Minibinder design against a Deinococcus RES family NAD+ phosphorylase

The target is a RES family NAD+ phosphorylase from Deinococcus.

Target sequence: MIAYRLVHRLALQQRPNPLTSSGAKGRWNTSGVYVTYLAEHAALAALELLNYAGVYRNMSGYRLYRVEVDDALIQDADASVDVRVHEQTQAYGDAWVQSGRSLGLRVASITGPESFNLLLNQRHEAFPTLQAVDLGEYSFDSRVTALLTPPT

Starting binder sequence: GEGKKVSKKVEKKAMAFLKKMEEEGKIPIKWKEVDLSDASQQDEVLDYMVDNIYFDLYEEMYKEINQ

Structure prediction before any mutation:
């Protein structure tokens, strides 16, 4: 599976490997559980970042990365998990990490319909074999940023 | 170990940030237990700032620690 991640230059300053998780809480993990989030499309990765636009008004300084993960190292999340219920998704993701049963977990995106995120277990033995390809600086379209950052 | 001293201005902002993050359930630690004189805890706080997109505060604190 080919997947994408946008990483801010300041996050790269803290963690030079663009695939490294800080252990921050996410939809599929509680705080202190190390999961890296990728999107199946670069456009989905960009769309998911817009959820944070109200916190940081300058949406510049992001770099786009691509990674290929062997499908044999990926599991699909159970279809019975309700992706809208954080307690279910976090319990599922934490158990997946603890089990070590796969490097990747493919989950339905709540932001992009008919689209998937790829989660990476940073503690899986195959994680150090991953290589992210740096696709360069990513700039949001000015018409998108204008909708999120009111003009003066 | 011992970290580089941050100004009282930045310390106040960092502690307010940590309190907000704890109240929102976004960090696993208690804000009152954070020791900003400790180098490993300084680095951990910087990580929380980038993860929660507090980039302006991150740059203020990073500059003081790394100058």
């Amino acid at each position: 599976m080919i997947a994408y991640r946008l990483v801010h230059r300041l996050a790269l300053q803290q963690r030079p490997n663009p695939l490294t998780s800080s252990g921050a809480k996410g939809r599929w993990n509680t705080s202190g559980v190390y999961v890296t989030y990728l999107a199946e499309h670069a456009a989905l990765a960009a769309l998911e970042l817009l959820n944070y636009a109200g916190v940081y008004r300058n949406m510049s300084g992001y770099r786009l990365y691509r990674v290929e993960v062997d499908d044999a190292l990926i599991q699909d999340a159970d279809a019975s998990v309700d992706v809208r219920v954080h307690e279910q998704t976090q319990a599922y993701g934490d158990a997946w990490v603890q089990s070590g049963r796969s490097l990747g977990l493919r989950v339905a995106s709540i932001t992009g319909p008919e689209s998937f995120n790829l989660l990476l277990n940073q503690r899986h033995e195959a994680f150090p074999t991953l290589q992210a390809v740096d696709l360069g600086e990513y700039s949001f379209d000015s018409r998108v940023t204008a909708l999120l950052t009111p003009p003066t | 170990g011992e970290g580089k001293k941050v100004s009282k201005k930045v310390e106040k902002k960092a502690m307010a940030f940590l309190k907000k993050m704890e109240e929102e359930g976004k960090i696993p630690i208690k804000w009152k237990e954070v020791d900003l004189s400790d180098a490993s805890q300084q680095d951990e706080v910087l990580d929380y700032m980038v993860d929660n997109i507090y980039f302006d505060l991150y740059e203020e604190m990073y500059k003081e620690i790394n100058q």

Every structure and outcome here is a computed prediction, not a laboratory measurement.

Round 1 makes K26S and D51M in the starting design, the first reference. Carrying both, the binder is predicted to bind better. Loop residue 26 only grazes target S31 before, and target K25 and S31 after. In helix 2, D51 has a salt bridge to target R15, a hydrogen bond to S22 and contact with A24, whereas methionine just rests against S22. These contacts do not explain the gain, though removing a lysine near target K25 may ease charge repulsion. The pair becomes the reference.

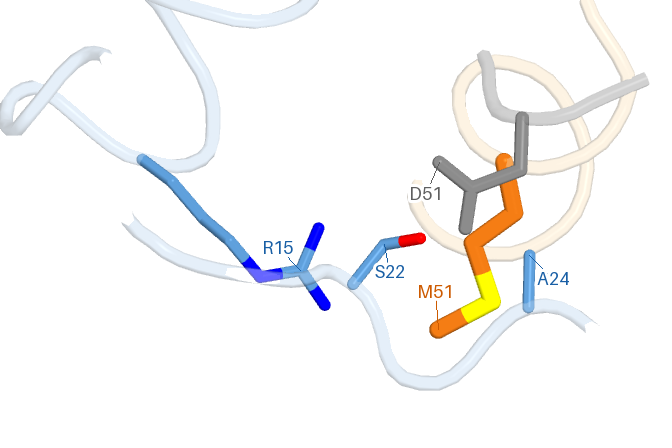
D51M beside target R15, S22 and A24, with the old side chain gray, the new one orange and target residues blue. The close-ups each come from a single predicted structure, whose polar contacts are dashed; the text goes by what most predictions agree on, which may be fewer bonds.

In round 2, introducing F55Q and E59D greatly decreases predicted affinity. In the reference, these helix 3 residues work side by side: F55 lies against target H8, L10 and Y56, while E59 pairs with target R9 and touches L10. The variant has no reliable pose. Losing the ring or shortening the acid's reach could each be responsible, and neither mutation is kept.

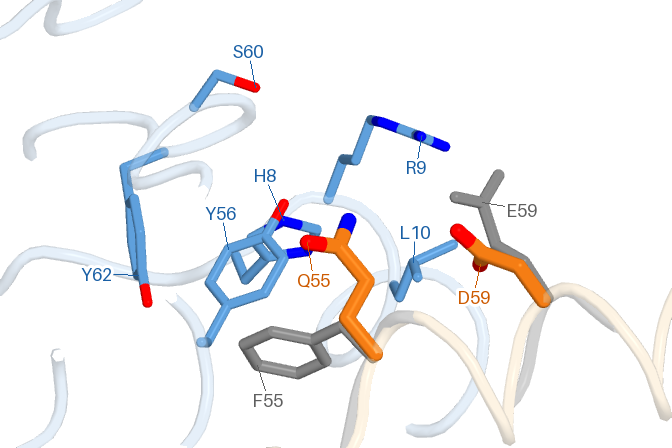
F55Q and E59D laid onto the earlier pose, near target H8, R9, L10 and Y56.

With G1S and M51D in round 3, the binder is expected to attach more firmly. Residue 1 has no stable target contact in either form. The restored aspartate regains its salt bridge to target R15 and hydrogen bond to S22, neither of which a methionine side chain supplies. That is the likelier source of the gain, although it is not tested alone. Both mutations go forward.

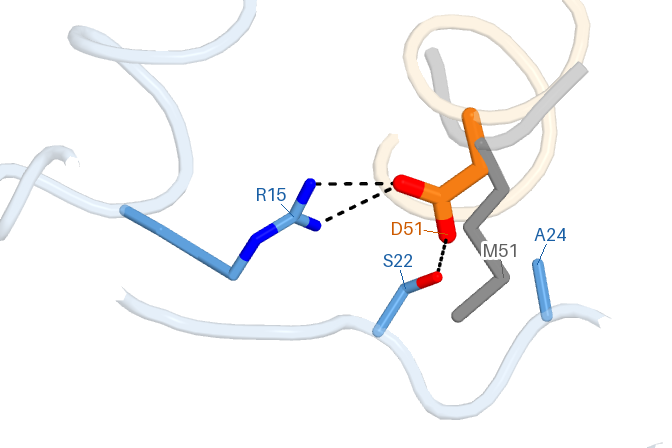
M51D with target R15, S22 and A24.

Round 4 tests L46A, which the prediction places about level with the reference. Both leucine and alanine touch target Q14 from helix 2. Binder G25, D43 and D47 pick up contacts with target S31 or Q14, while binder V50 loses target L10. Leucine's extra bulk appears dispensable, but the reference stays.

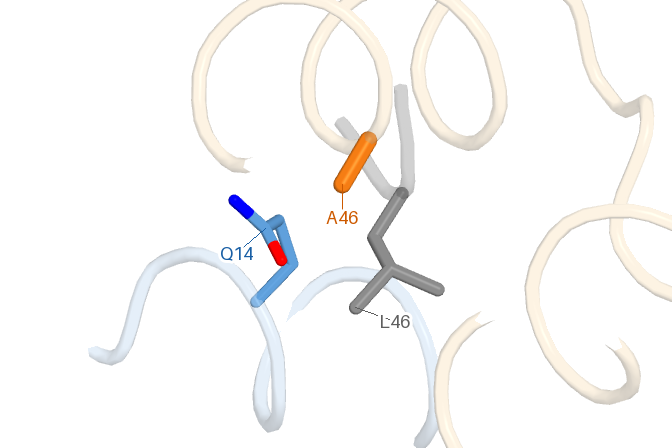
L46A next to target Q14.

Carrying F55M in round 5, the binder is predicted to bind worse. Methionine reaches the same target residues, H8, L10 and Y56, so the list of partners does not explain the loss. A flat, rigid ring may fit this partly aromatic patch better than a flexible chain. F55 stays.

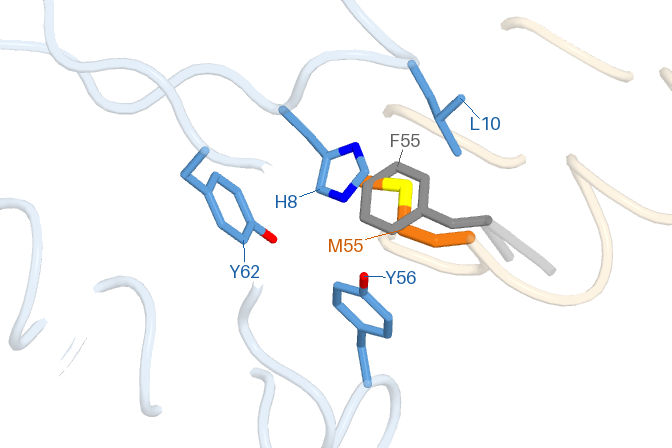
F55M among target H8, L10, Y56 and Y62.

In round 6, introducing Y58G leaves computed affinity roughly unchanged. The helix 3 tyrosine lies against target L10 and Q14 and hydrogen bonds to Q13 and Q14, while glycine only brushes L10. Binder Y62 gains contact with target L10 and a hydrogen bond to Q13, which may compensate, though binder V50, D51 and E59 each lose some packing. The mutation is not adopted.

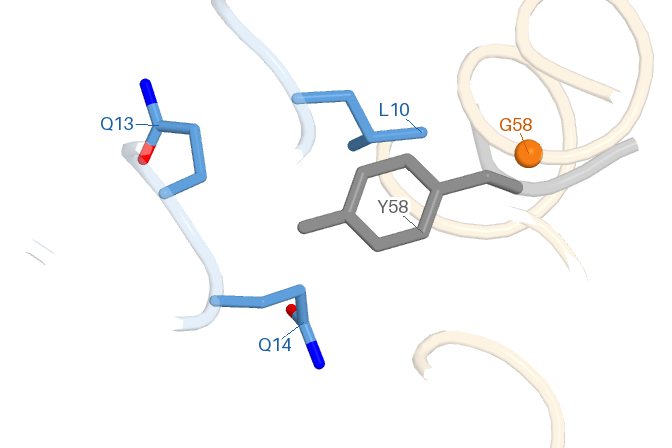
Y58G with target L10, Q13 and Q14.

With L46Y and Y62L in round 7, the binder is expected to attach far less firmly. In the reference, L46 touches target Q14 and binder Y62, in helix 3, touches Q13. No dependable pose emerges for the variant. A tyrosine may be too large for position 46, but this round cannot separate the two mutations. Both are dropped.

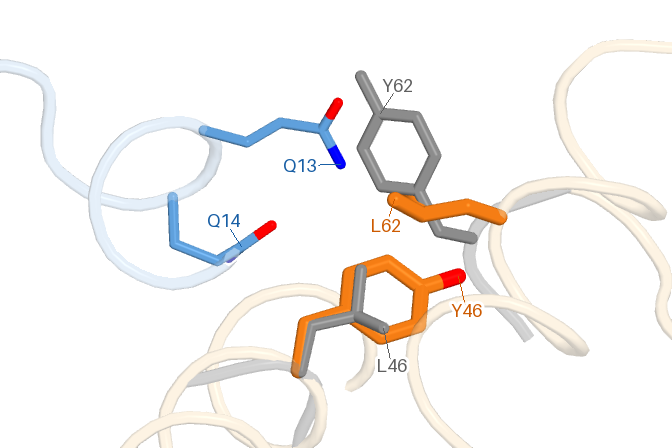
L46Y and Y62L laid onto the earlier pose, beside target Q13 and Q14.

Round 8 tries L46P, and the prediction puts it far below the reference. The leucine's contact with target Q14 gives way to a complex that cannot be modelled with confidence. Since alanine is tolerated, lost bulk is an unlikely cause. Proline lacks a backbone NH and probably distorts helix 2, which carries binder D47, V50 and D51. L46 remains.

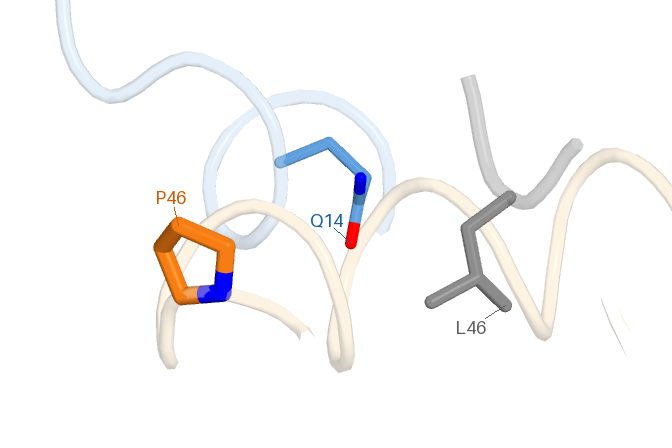
L46P laid onto the earlier pose, next to target Q14.

Carrying I53M in round 9, the binder is predicted to bind better. From the loop between helices 2 and 3, isoleucine touches target Y52, V55 and Y56, and methionine keeps only the two tyrosines. The gain may therefore reflect fit, with an unbranched, sulfur-containing chain settling more easily against the rings. This becomes the reference.

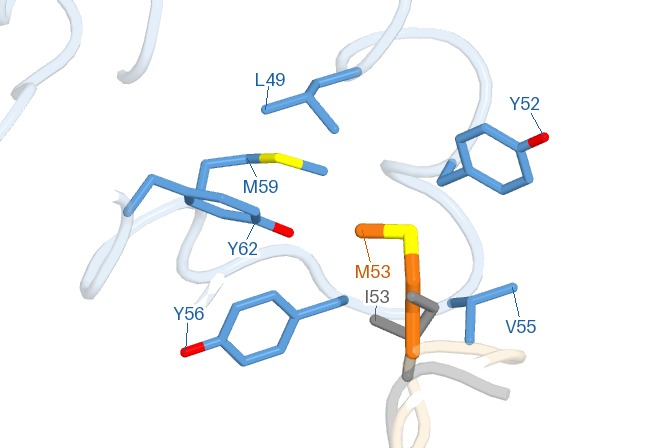
I53M among target L49, Y52, V55, Y56 and M59.

In round 10, introducing F55L decreases predicted affinity. Like methionine, leucine retains contact with target H8, L10 and Y56. Two nonaromatic hydrophobic replacements now fall short, suggesting that ring shape matters beyond hydrophobicity. F55 is retained.

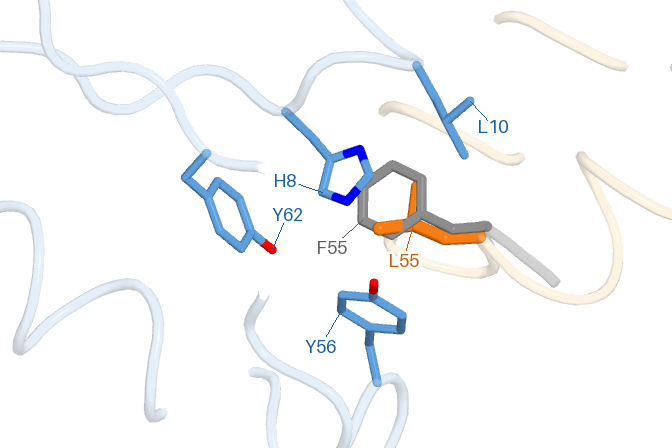
F55L with target H8, L10, Y56 and Y62.

With N52L in round 11, the binder is expected to attach more firmly. At the end of helix 2, asparagine hardly reaches target V55, whereas leucine sits against target A24, a plausible nonpolar match. Binder S26 also gains a backbone hydrogen bond to target K25, and binder P28 and D47 add packing on target G32 and R15. In exchange, binder residues 53 to 55 lose contacts with target V55 and Y56. N52L joins the reference.

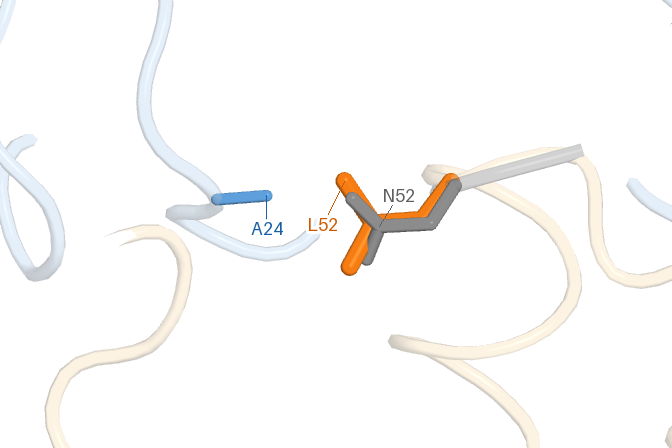
N52L beside target A24.

Round 12 tests Y62F, whose predicted binding is about level with the reference. Either ring rests against target Q13, so the hydroxyl seems to add little. The binder keeps its tyrosine.

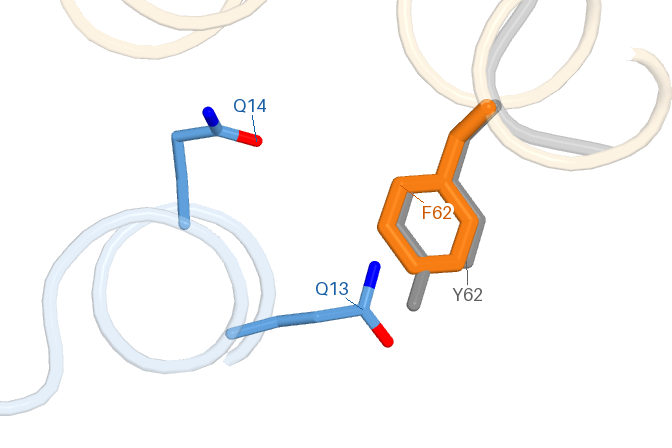
Y62F near target Q13 and Q14.

Carrying V50F and Y62S in round 13, the binder is predicted to bind far worse. In helix 2, V50 fits against target L10, A11 and Q14, but phenylalanine meets V7, H8 and A11 instead. Serine 62 leaves target Q13 and only skims L10. Binder I27 and D43 lose hydrogen bonds to target S31 and Q14, and binder F55 trades target H8 for L49 and Y56. An oversized residue 50 may be displacing the binder, though Y62S could contribute. Neither is kept.

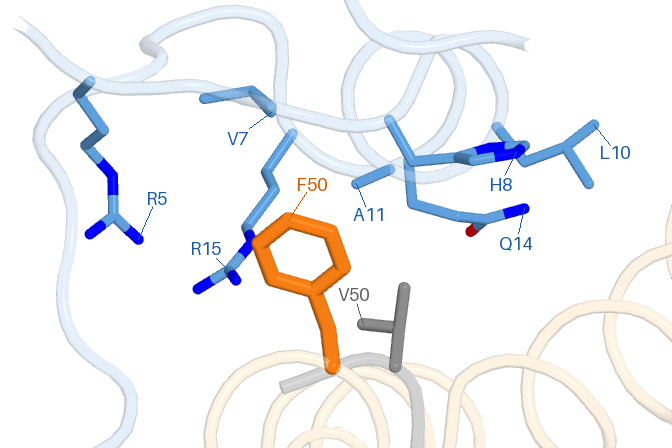
V50F among target V7, H8, L10, A11 and Q14.

In round 14, introducing E24D and F55H leaves modelled affinity about the same. Residue 24, in helix 1, hydrogen bonds to target K25 through its backbone, which either acid can do. Histidine 55 keeps target H8 and L10 but loses the contact phenylalanine has with N58 in this reference. Its tolerance fits a preference for a flat ring, with the caveat that it is paired with E24D. The reference holds.

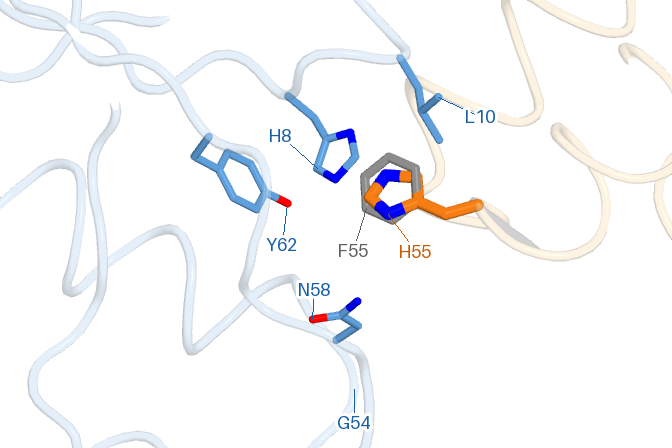
F55H with target H8, L10 and N58.

With S26R and Y62L in round 15, the binder is expected to attach about as firmly. Arginine preserves residue 26's backbone-to-backbone hydrogen bond with target K25, and tolerance of its charge weakens the repulsion idea from round 1. Leucine 62 makes only faint contact with target Q13. Binder Y58 loses its hydrogen bond to that residue, while binder M53 regains target Y56. This points toward L46Y as the problem in round 7, although the backgrounds differ. Neither mutation goes forward.

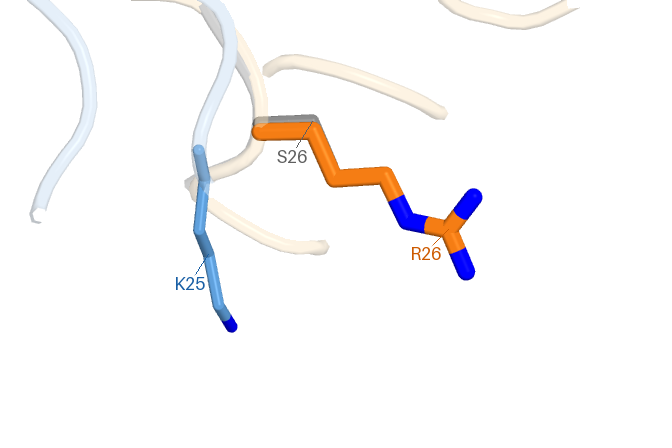
S26R beside target K25.

Round 16 makes K5P, which the prediction places above the reference. This loop position has no lasting target contact before or after. Elsewhere, binder M53 and F55 regain target Y56, binder Y54 regains target V55, and F55 leaves target N58. Any effect is presumably indirect, perhaps through a stiffer N-terminal loop. The mutation is kept.

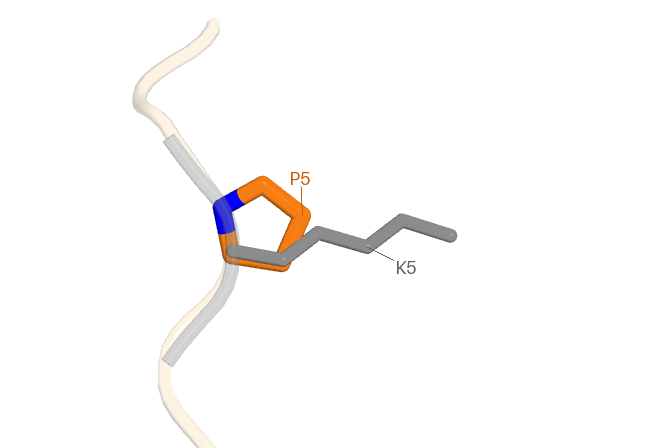
K5P, with no target residue close enough to be drawn.

The best design overall carries G1S, K5P, K26S, N52L and I53M. It is predicted to bind far better than the start, with a confidently modelled interface.

Final binder sequence: SEGKPVSKKVEKKAMAFLKKMEEEGSIPIKWKEVDLSDASQQDEVLDYMVDLMYFDLYEEMYKEINQ

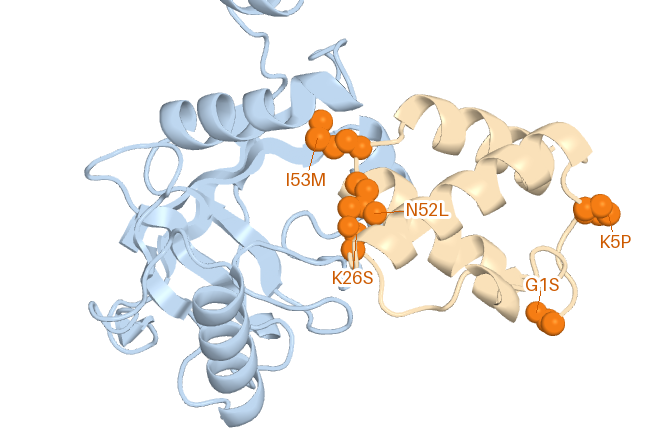
The final complex, with the target pale blue, the binder pale orange and side chains that differ from the start as orange spheres.

The predictions favor an intact helix 2 presenting acids at binder positions 47 and 51 to target R15, with D51 also bonding to target S22 and binder D43 to target Q14. They favor leucine at 52 against target A24, methionine at 53 against target L49, Y52, Y56 and M59, and a flat ring at 55, with phenylalanine covering target H8, L10 and Y56. Valine at 50, against target L10, A11 and Q14, and glutamate at 59, paired with target R9, are worth preserving, though their replacements are tested only alongside other mutations.

Binder residues 24, 26 and 27 hold target K25 and S31 through backbone hydrogen bonds, and the side chains at 24 and 26 appear to have some freedom, as do those at 58 and 62. The predictions argue against proline at 46 and nonaromatic residues at 55 and, less conclusively, against bulky rings at 46 or 50 and removing the acid at 51.